User: The target is the bacterial ribonuclease VapC: MYLLDTNIVSDVERRLPNPTAWLASVDPASVNLSVITLGEIERGIVKLRKVDPERATRLDLWLRELRRDNADRILAVTEEVALSWGRISAGRTRGSADTLIAATAFVHDLILVTRNVTDFDDTGVTVLNPWTI

The starting binder is a nanobody: QVQLQESGGGLVQAGGSLRLSCAASGSTSSIILMGWYRQAPGKEREFVAGITSDGTTYYADSVKGRFTISRDNDTVYLQMNSLKPEDTAVYYCAAPDRARITGLRFEYYWGQGTQVTVSS

Folding the sequences together gives this model.
């Protein structure tokens, strides 16, 4: 079972070849998303709306499709995830979103799919980079 | 706009081998992966193996080490060795289209399917 980091979800939206081919090769039911990824995408859409409103509108529609199609596999930040995040993020300089997603993967025993494998070396999370399979 | 044509299915004894072929024609420039899915009676269609235009291969865990996918231009081959009764299914050639993604969901081109039956 997999958890996608935010960049992988964005790479698929942009139709980049390696992450899209990898995603096509797995069971859709095995793929989970974090609520943090939804928040990061929404934040990006809000920022983009001032610069490129047509693209922001397209991404907003895409986000609605993403949420609808994956509703049963969007994982919340629970108390257990928050405590795991506290342990993982102590003494680190990485952003809170990345460590919240890693904590989610850890708590649910999921493979974190990410391009930045080394960012998670010391978290105890199993990672997979679809660019280097 | 893309057509996929399978061949090579049939009946084989457990432990035996078969080779499937899939020829693609039409507007294939946005195809990210060509490969094989299978559907056993009463089960959902499942991914078996795939190959990209740059030669990267993907395999379901259930077939790793037994099946080998290869590609020659717009024709994809699946060599199936050490066949087991649980490999019995209709095998479909499939091609997800990079230009036709909604959310994280792909639209696929499908072949007609070819029956593979593995007897014990």
């Amino acid at each position: 079972m997999y958890l996608l980091d935010t960049n992988i979800v964005s790479d698929v939206e942009r139709r980049l070849p390696n992450p899209t081919a990898w995603l096509a090769s797995v069971d859709p039911a095995s793929v989970n998303l974090s609520v943090i990824t939804l928040g990061e995408i929404e934040r990006g859409i809000v920022k983009l709306r001032k610069v490129d409103p047509e693209r922001a509108t397209r991404l907003d529609l895409w986000l609605r499709e993403l949420r609808r199609d994956n509703a049963d596999r969007i994982l919340a930040v629970t108390e257990e995830v928050a405590l795991s995040w506290g342990r993982i993020s102590a003494g680190r300089t990485r952003g809170s979103a990345d460590t919240l997603i890693a904590a989610t993967a850890f708590v649910h025993d999921l493979i974190l799919v990410t391009r930045n494998v080394t960012d998670f070396d010391d978290t105890g999370v199993t990672v997979l980079n679809p660019w280097t399979i | 706009q893309v057509q996929l044509q399978e061949s090579g299915g049939g009946l084989v004894q457990a432990g035996g081998s078969l080779r499937l072929s899939c020829a693609a024609s039409g507007s294939t420039s946005s195809i990210i992966l060509m490969g094989w899915y299978r559907q056993a009676p009463g089960k959902e269609r499942e991914f078996v193996a795939g190959i990209t235009s740059d030669g990267t291969t993907y395999y379901a865990d259930s077939v790793k080490g037994r099946f080998t996918i290869s590609r020659d231009n717009d024709t994809v081959y699946l060599q199936m060795n050490s066949l087991k009764p649980e490999d019995t299914a209709v095998y479909y050639c499939a091609a997800p289209d990079r230009a036709r993604i909604t959310g994280l969901r792909f639209e696929y081109y499908w072949g007609q399917g070819t029956q593979v039956t593995v007897s014990s």

Where do they meet?

Reply: The nanobody covers a largely helical surface including target T20, L23 and A24, with R15 in a neighboring loop. Numbering runs sequentially along each chain, without an antibody scheme. All structures and outcomes here are computed predictions of the interface, not measurements.

User: Binder Y108, in CDR3, grazes target A24. What does Y108H do?

Reply: It scores below the starting design, which remains the current lead. Histidine makes no steady contact, so the smaller ring may fall short.

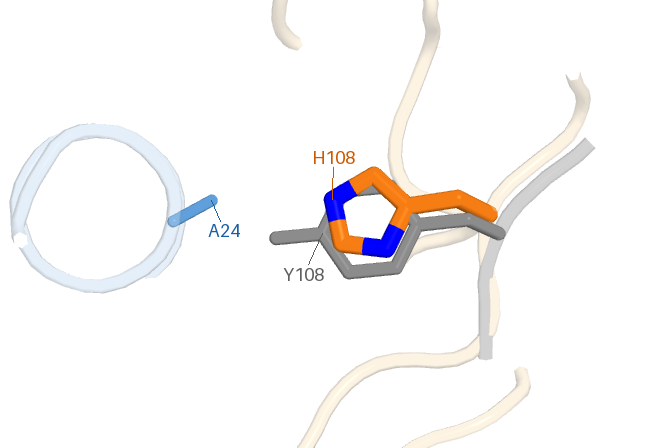
Y108H beside target A24, with the old side chain gray, the new one orange and target residues blue. These views use one predicted model apiece and draw its polar contacts as dashes; some don't hold up in repeat predictions, and the text doesn't count them.

User: And R98L, where the CDR3 arginine lies against target R15?

Reply: That scores about level and is set aside. Leucine keeps the contact and adds a backbone hydrogen bond to R15, but binder I101 loses its own, perhaps an even trade.

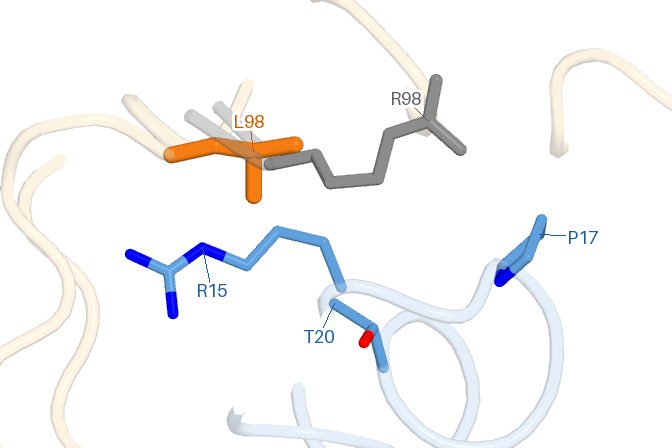
R98L with target R15, P17 and T20.

User: What about R98L with P96A and I101L, all in CDR3? P96 touches target A24; I101 touches target V12, R15 and T20, with a backbone hydrogen bond to R15.

Reply: This variant scores above the start and becomes the current lead. A96 only brushes A24, while both leucines meet R15, L101 keeping the hydrogen bond and L98 reaching T20. They may suit arginine's hydrocarbon stem, though no single change can be credited.

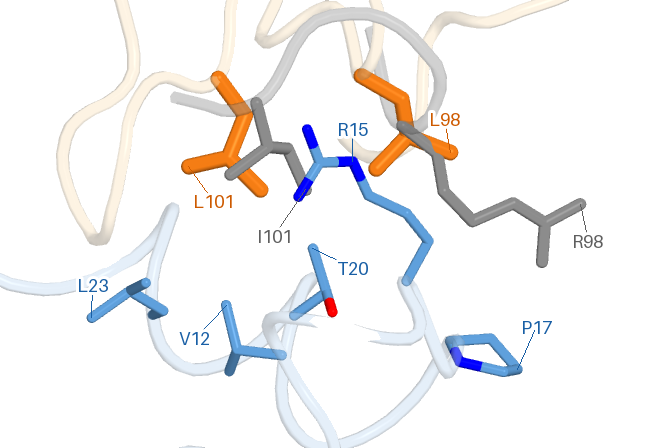
I101L and R98L with target V12, R15, P17, T20 and L23.

User: Binder Y108 now rests on target A24 and hydrogen-bonds to its backbone. How does Y108H fare here?

Reply: It scores above the current lead and is carried forward. Histidine only skims A24, so contacts don't explain the gain. The effect seems to depend on the surrounding loop.

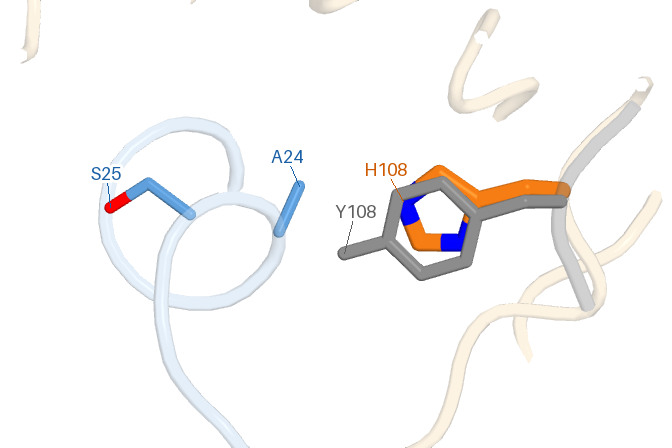
Y108H with target A24 and S25.

User: What about L33I, L101N and H108W? Binder L33, in CDR1, touches target A24 and S25; L101 holds target R15, and H108 skims A24.

Reply: Together they score far below the current lead. The pose shifts: I33 meets target A21, N101 leaves R15, and although W108 contacts A24, binder Y37 loses its hydrogen bond there. Polar asparagine may be a poor substitute against R15's stem.

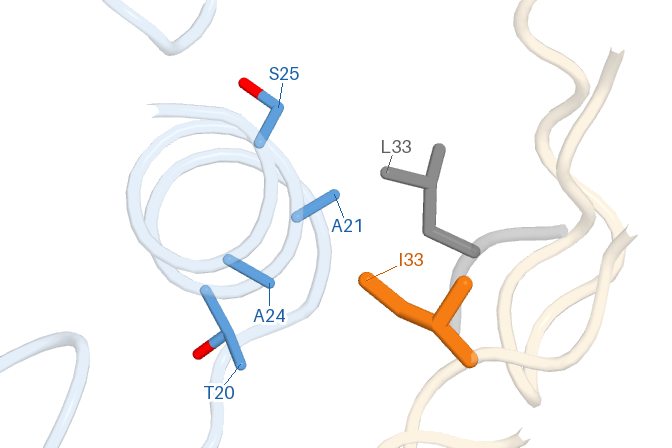
L33I with target T20, A21, A24 and S25.

User: And G103A, L104Y and R105K, in CDR3? G103 grazes target V12, W62 and E65; L104 nestles among target L4, V12, L23, L33 and L66; R105 touches target P28.

Reply: The variant scores far below, with no reliable predicted pose. A large, polar-tipped tyrosine may not fit that hydrophobic pocket, but the other changes could contribute.

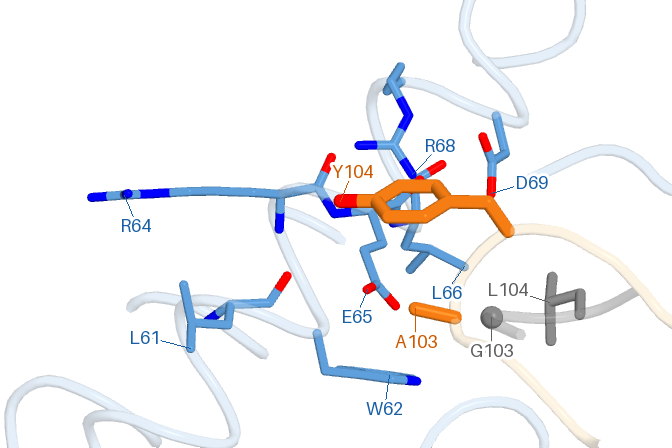
L104Y and G103A, overlaid on the earlier pose, with target L61, W62, E65, L66 and D69.

User: Binder I32, in CDR1, touches target P17 and A21. What does I32V do?

Reply: The score hardly moves, and the current lead stays. Valine touches target T20 and A21, apparently swapping one small contact for another.

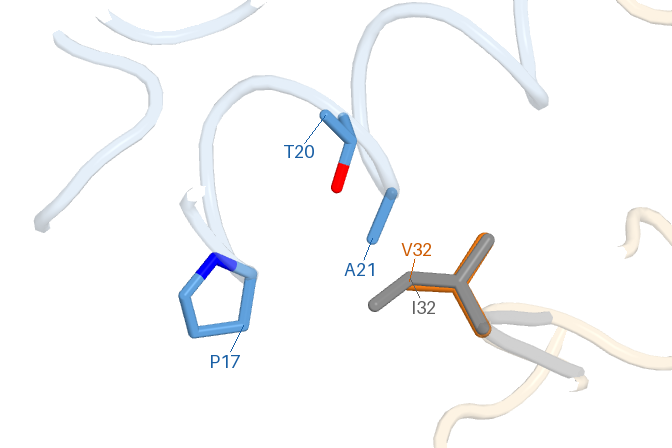
I32V with target P17, T20 and A21.

User: How about G103R alone, at the binder glycine skirting target V12, W62 and E65?

Reply: It scores far below the current lead, despite a new salt bridge to target D69. Binder I32 loses target P17. The loop may need glycine's small size or backbone flexibility.

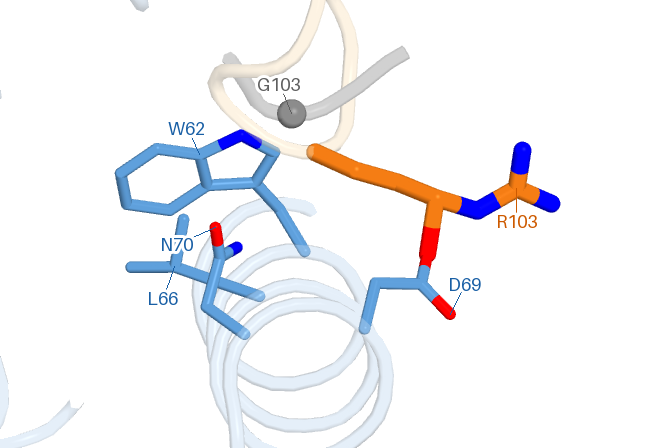
G103R with target W62, L66, D69 and N70.

User: And I32V with A99R and H108Y? I32 touches target P17 and A21, CDR3's A99 has no steady contact, and H108 skims target A24.

Reply: That scores below the current lead. V32 adds target T20, R99 finds no partner, and Y108 regains its hydrogen bond to A24. Tyrosine already trailed histidine in this background, so it may account for the drop.

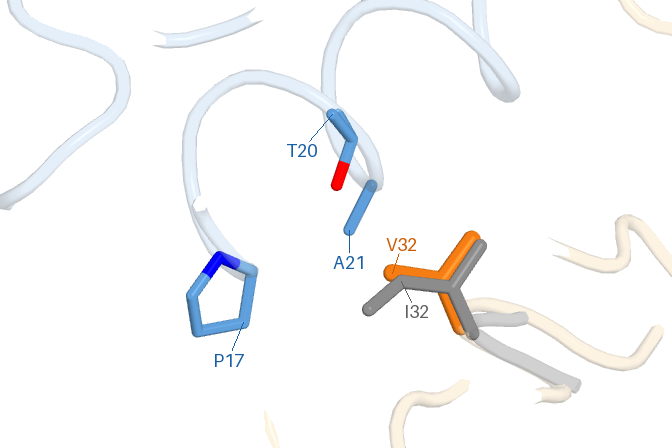
I32V with target P17, T20 and A21.

User: What if I32V comes with T52S and E107D? Beside I32's contacts with target P17 and A21, CDR2's T52 grazes A21, and CDR3's E107 has no steady partner.

Reply: This combination scores above the current lead and replaces it. V32 spans target P17, T20 and A21, S52 and D107 behave like their predecessors, and binder T56 gains target I133. Shorter side chains may let the loops settle closer, though I32V alone made no difference.

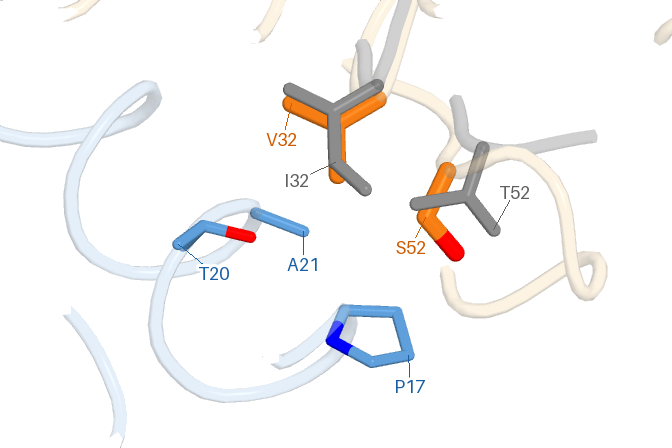
I32V and T52S with target P17, T20 and A21.

User: What about S52E, T56W and T57I in CDR2? S52 grazes target A21, T56 touches target I133, and T57 brushes it.

Reply: They score far below the current lead. E52 meets A21, W56 hydrogen-bonds to I133's backbone, and I57 has no steady contact. Binder Y58 loses A21, suggesting that the added bulk displaces it.

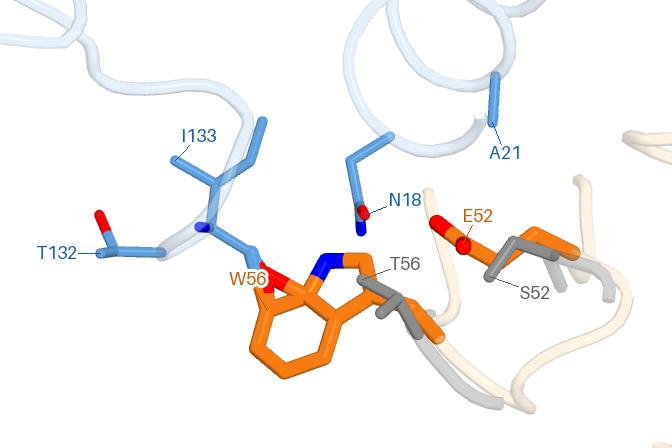
T56W and S52E with target N18, A21, T132 and I133.

User: And T57I, L98I and L101I? T57 brushes target I133; both leucines touch target R15, L98 also reaching T20 and L101 hydrogen-bonding to R15.

Reply: The result scores far below the current lead. The R15 hydrogen bond passes to I98, and binder positions 56 and 57 both lose I133. Branching near the backbone may reshape the loops, but the cause isn't isolated.

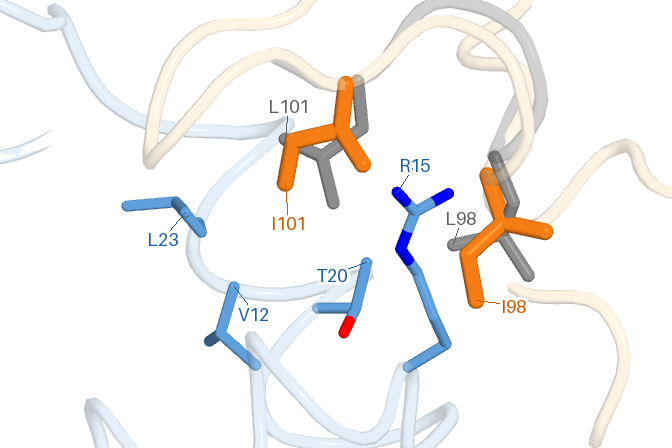
L101I and L98I with target V12, R15, T20 and L23.

User: How about L33T, Y58W and L104F? Binder L33 touches target A24 and S25; CDR2's Y58 covers target A21, W22, S25 and I133; L104 fills the hydrophobic pocket.

Reply: This scores far below, and no pose is predicted with confidence. Three well-packed positions change at once, though both variants with a ring at 104 lose the pose, hinting at a tight pocket.

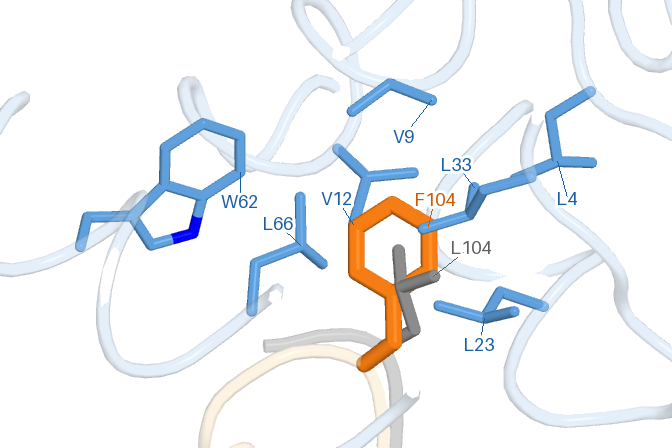
L104F with target L4, V9, V12, L23, L33, W62 and L66.

User: And T56V, T102K and H108M? T56 touches target I133, CDR3's T102 grazes target D69, and H108 now hydrogen-bonds to target A24's backbone.

Reply: They score about even, leaving the current lead in place. V56 and M108 lack steady contacts, and K102 nears the like-charged target R68. A new backbone hydrogen bond from binder L98 to target R15 may compensate.

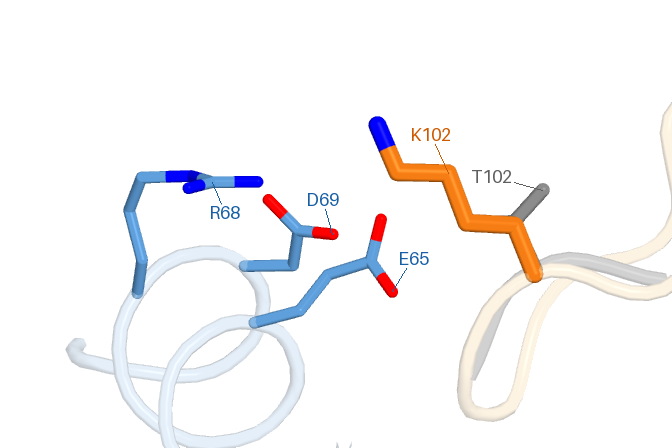
T102K with target E65, R68 and D69.

User: What about T28V, Y58F and F106Y? CDR1's T28 has no steady contact, Y58 covers target A21, W22, S25 and I133, and CDR3's F106 covers target T20, L23 and A24.

Reply: There is little difference in score, so these aren't kept. V28 stays free, F58 keeps the same partners, and Y106 touches L23 and A24 while hydrogen-bonding to T20's backbone. The rings probably matter more than the hydroxyls.

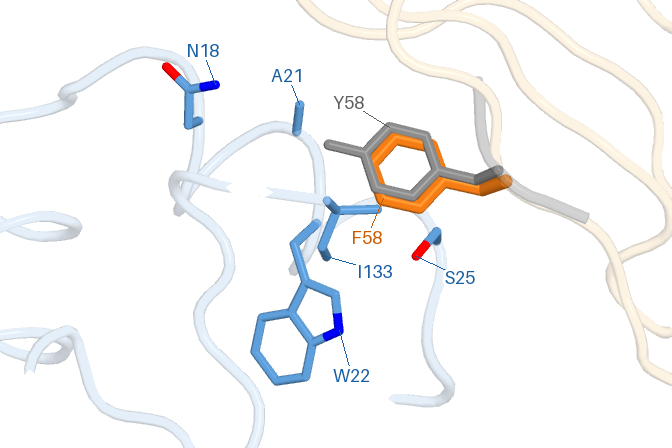
Y58F with target N18, A21, W22, S25 and I133.

User: And L33I, T56Y and F106L? Binder L33 touches target A24 and S25, T56 target I133, and F106 target T20, L23 and A24.

Reply: The trio scores far below the current lead. I33 moves to target A21, Y56 only grazes target N18 and W131, and L106 loses L23. Binder L104 also loses target L4, suggesting looser central packing.

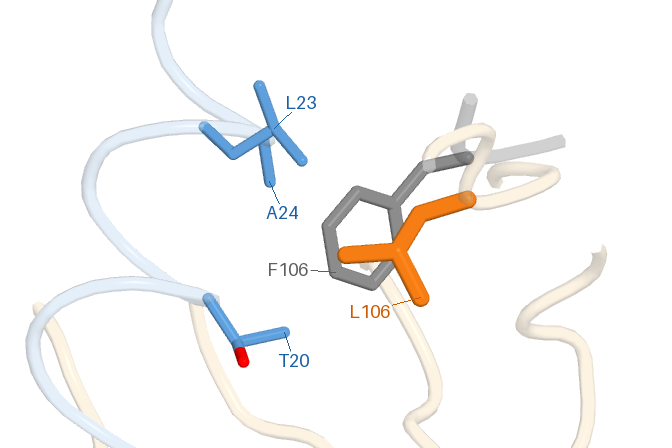
F106L with target T20, L23 and A24.

User: What about T57V, L98W and G103M? T57 brushes target I133, L98 touches target R15 and T20, and G103 grazes target V12 and W62.

Reply: That scores far below the current lead. V57 and W98 keep the old contacts and M103 reaches target W62, E65, L66 and D69, but binder L101 lets go of R15. Extra bulk may push CDR3 out of place.

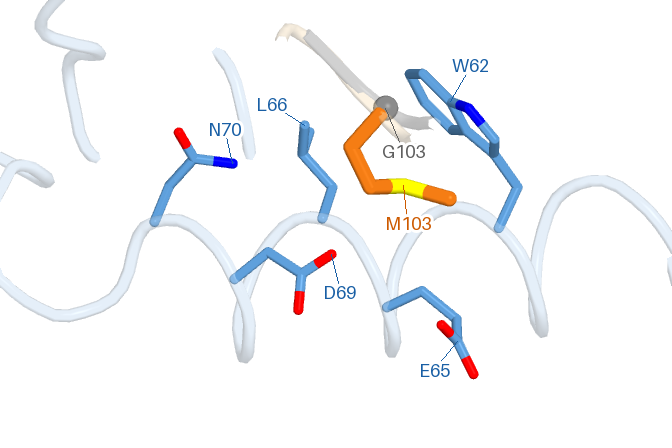
G103M with target W62, E65, L66, D69 and N70.

User: Which design is best overall?

Reply: The one carrying I32V, T52S, P96A, R98L, I101L, E107D and Y108H, which scores far above the start with a confidently predicted interface: QVQLQESGGGLVQAGGSLRLSCAASGSTSSIVLMGWYRQAPGKEREFVAGISSDGTTYYADSVKGRFTISRDNDTVYLQMNSLKPEDTAVYYCAAADLARLTGLRFDHYWGQGTQVTVSS

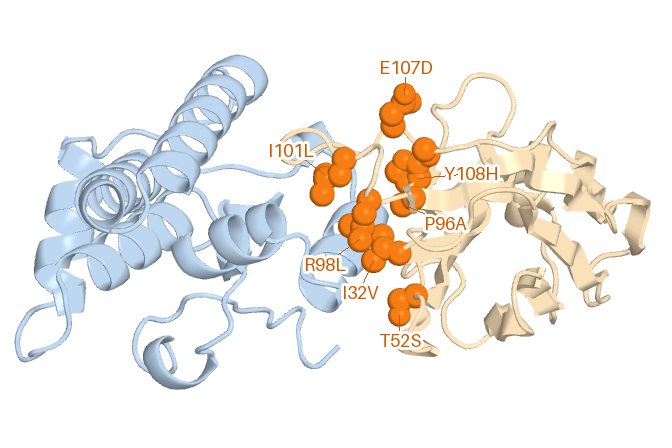
The final complex, with the target pale blue, the binder pale orange and changed side chains as orange spheres.

User: What does this target want from a binder?

Reply: The predictions favor compact hydrophobic packing: leucine at binder 104 in the pocket around target V12, L23 and L66, and leucines at 98 and 101 against target R15. Along the helix bearing target T20 to S25, they favor valine or isoleucine at binder 32, leucine at 33, and phenylalanine or tyrosine at 58 and 106. Binder Y37 and H108 hydrogen-bond to target A24's backbone, though histidine's advantage depends on context.

They also favor keeping glycine at 103, where even a salt bridge doesn't rescue arginine. Rings at 104, bulky residues at 52 and 56, and replacements for binder L33 look best avoided, although that evidence comes from combined changes.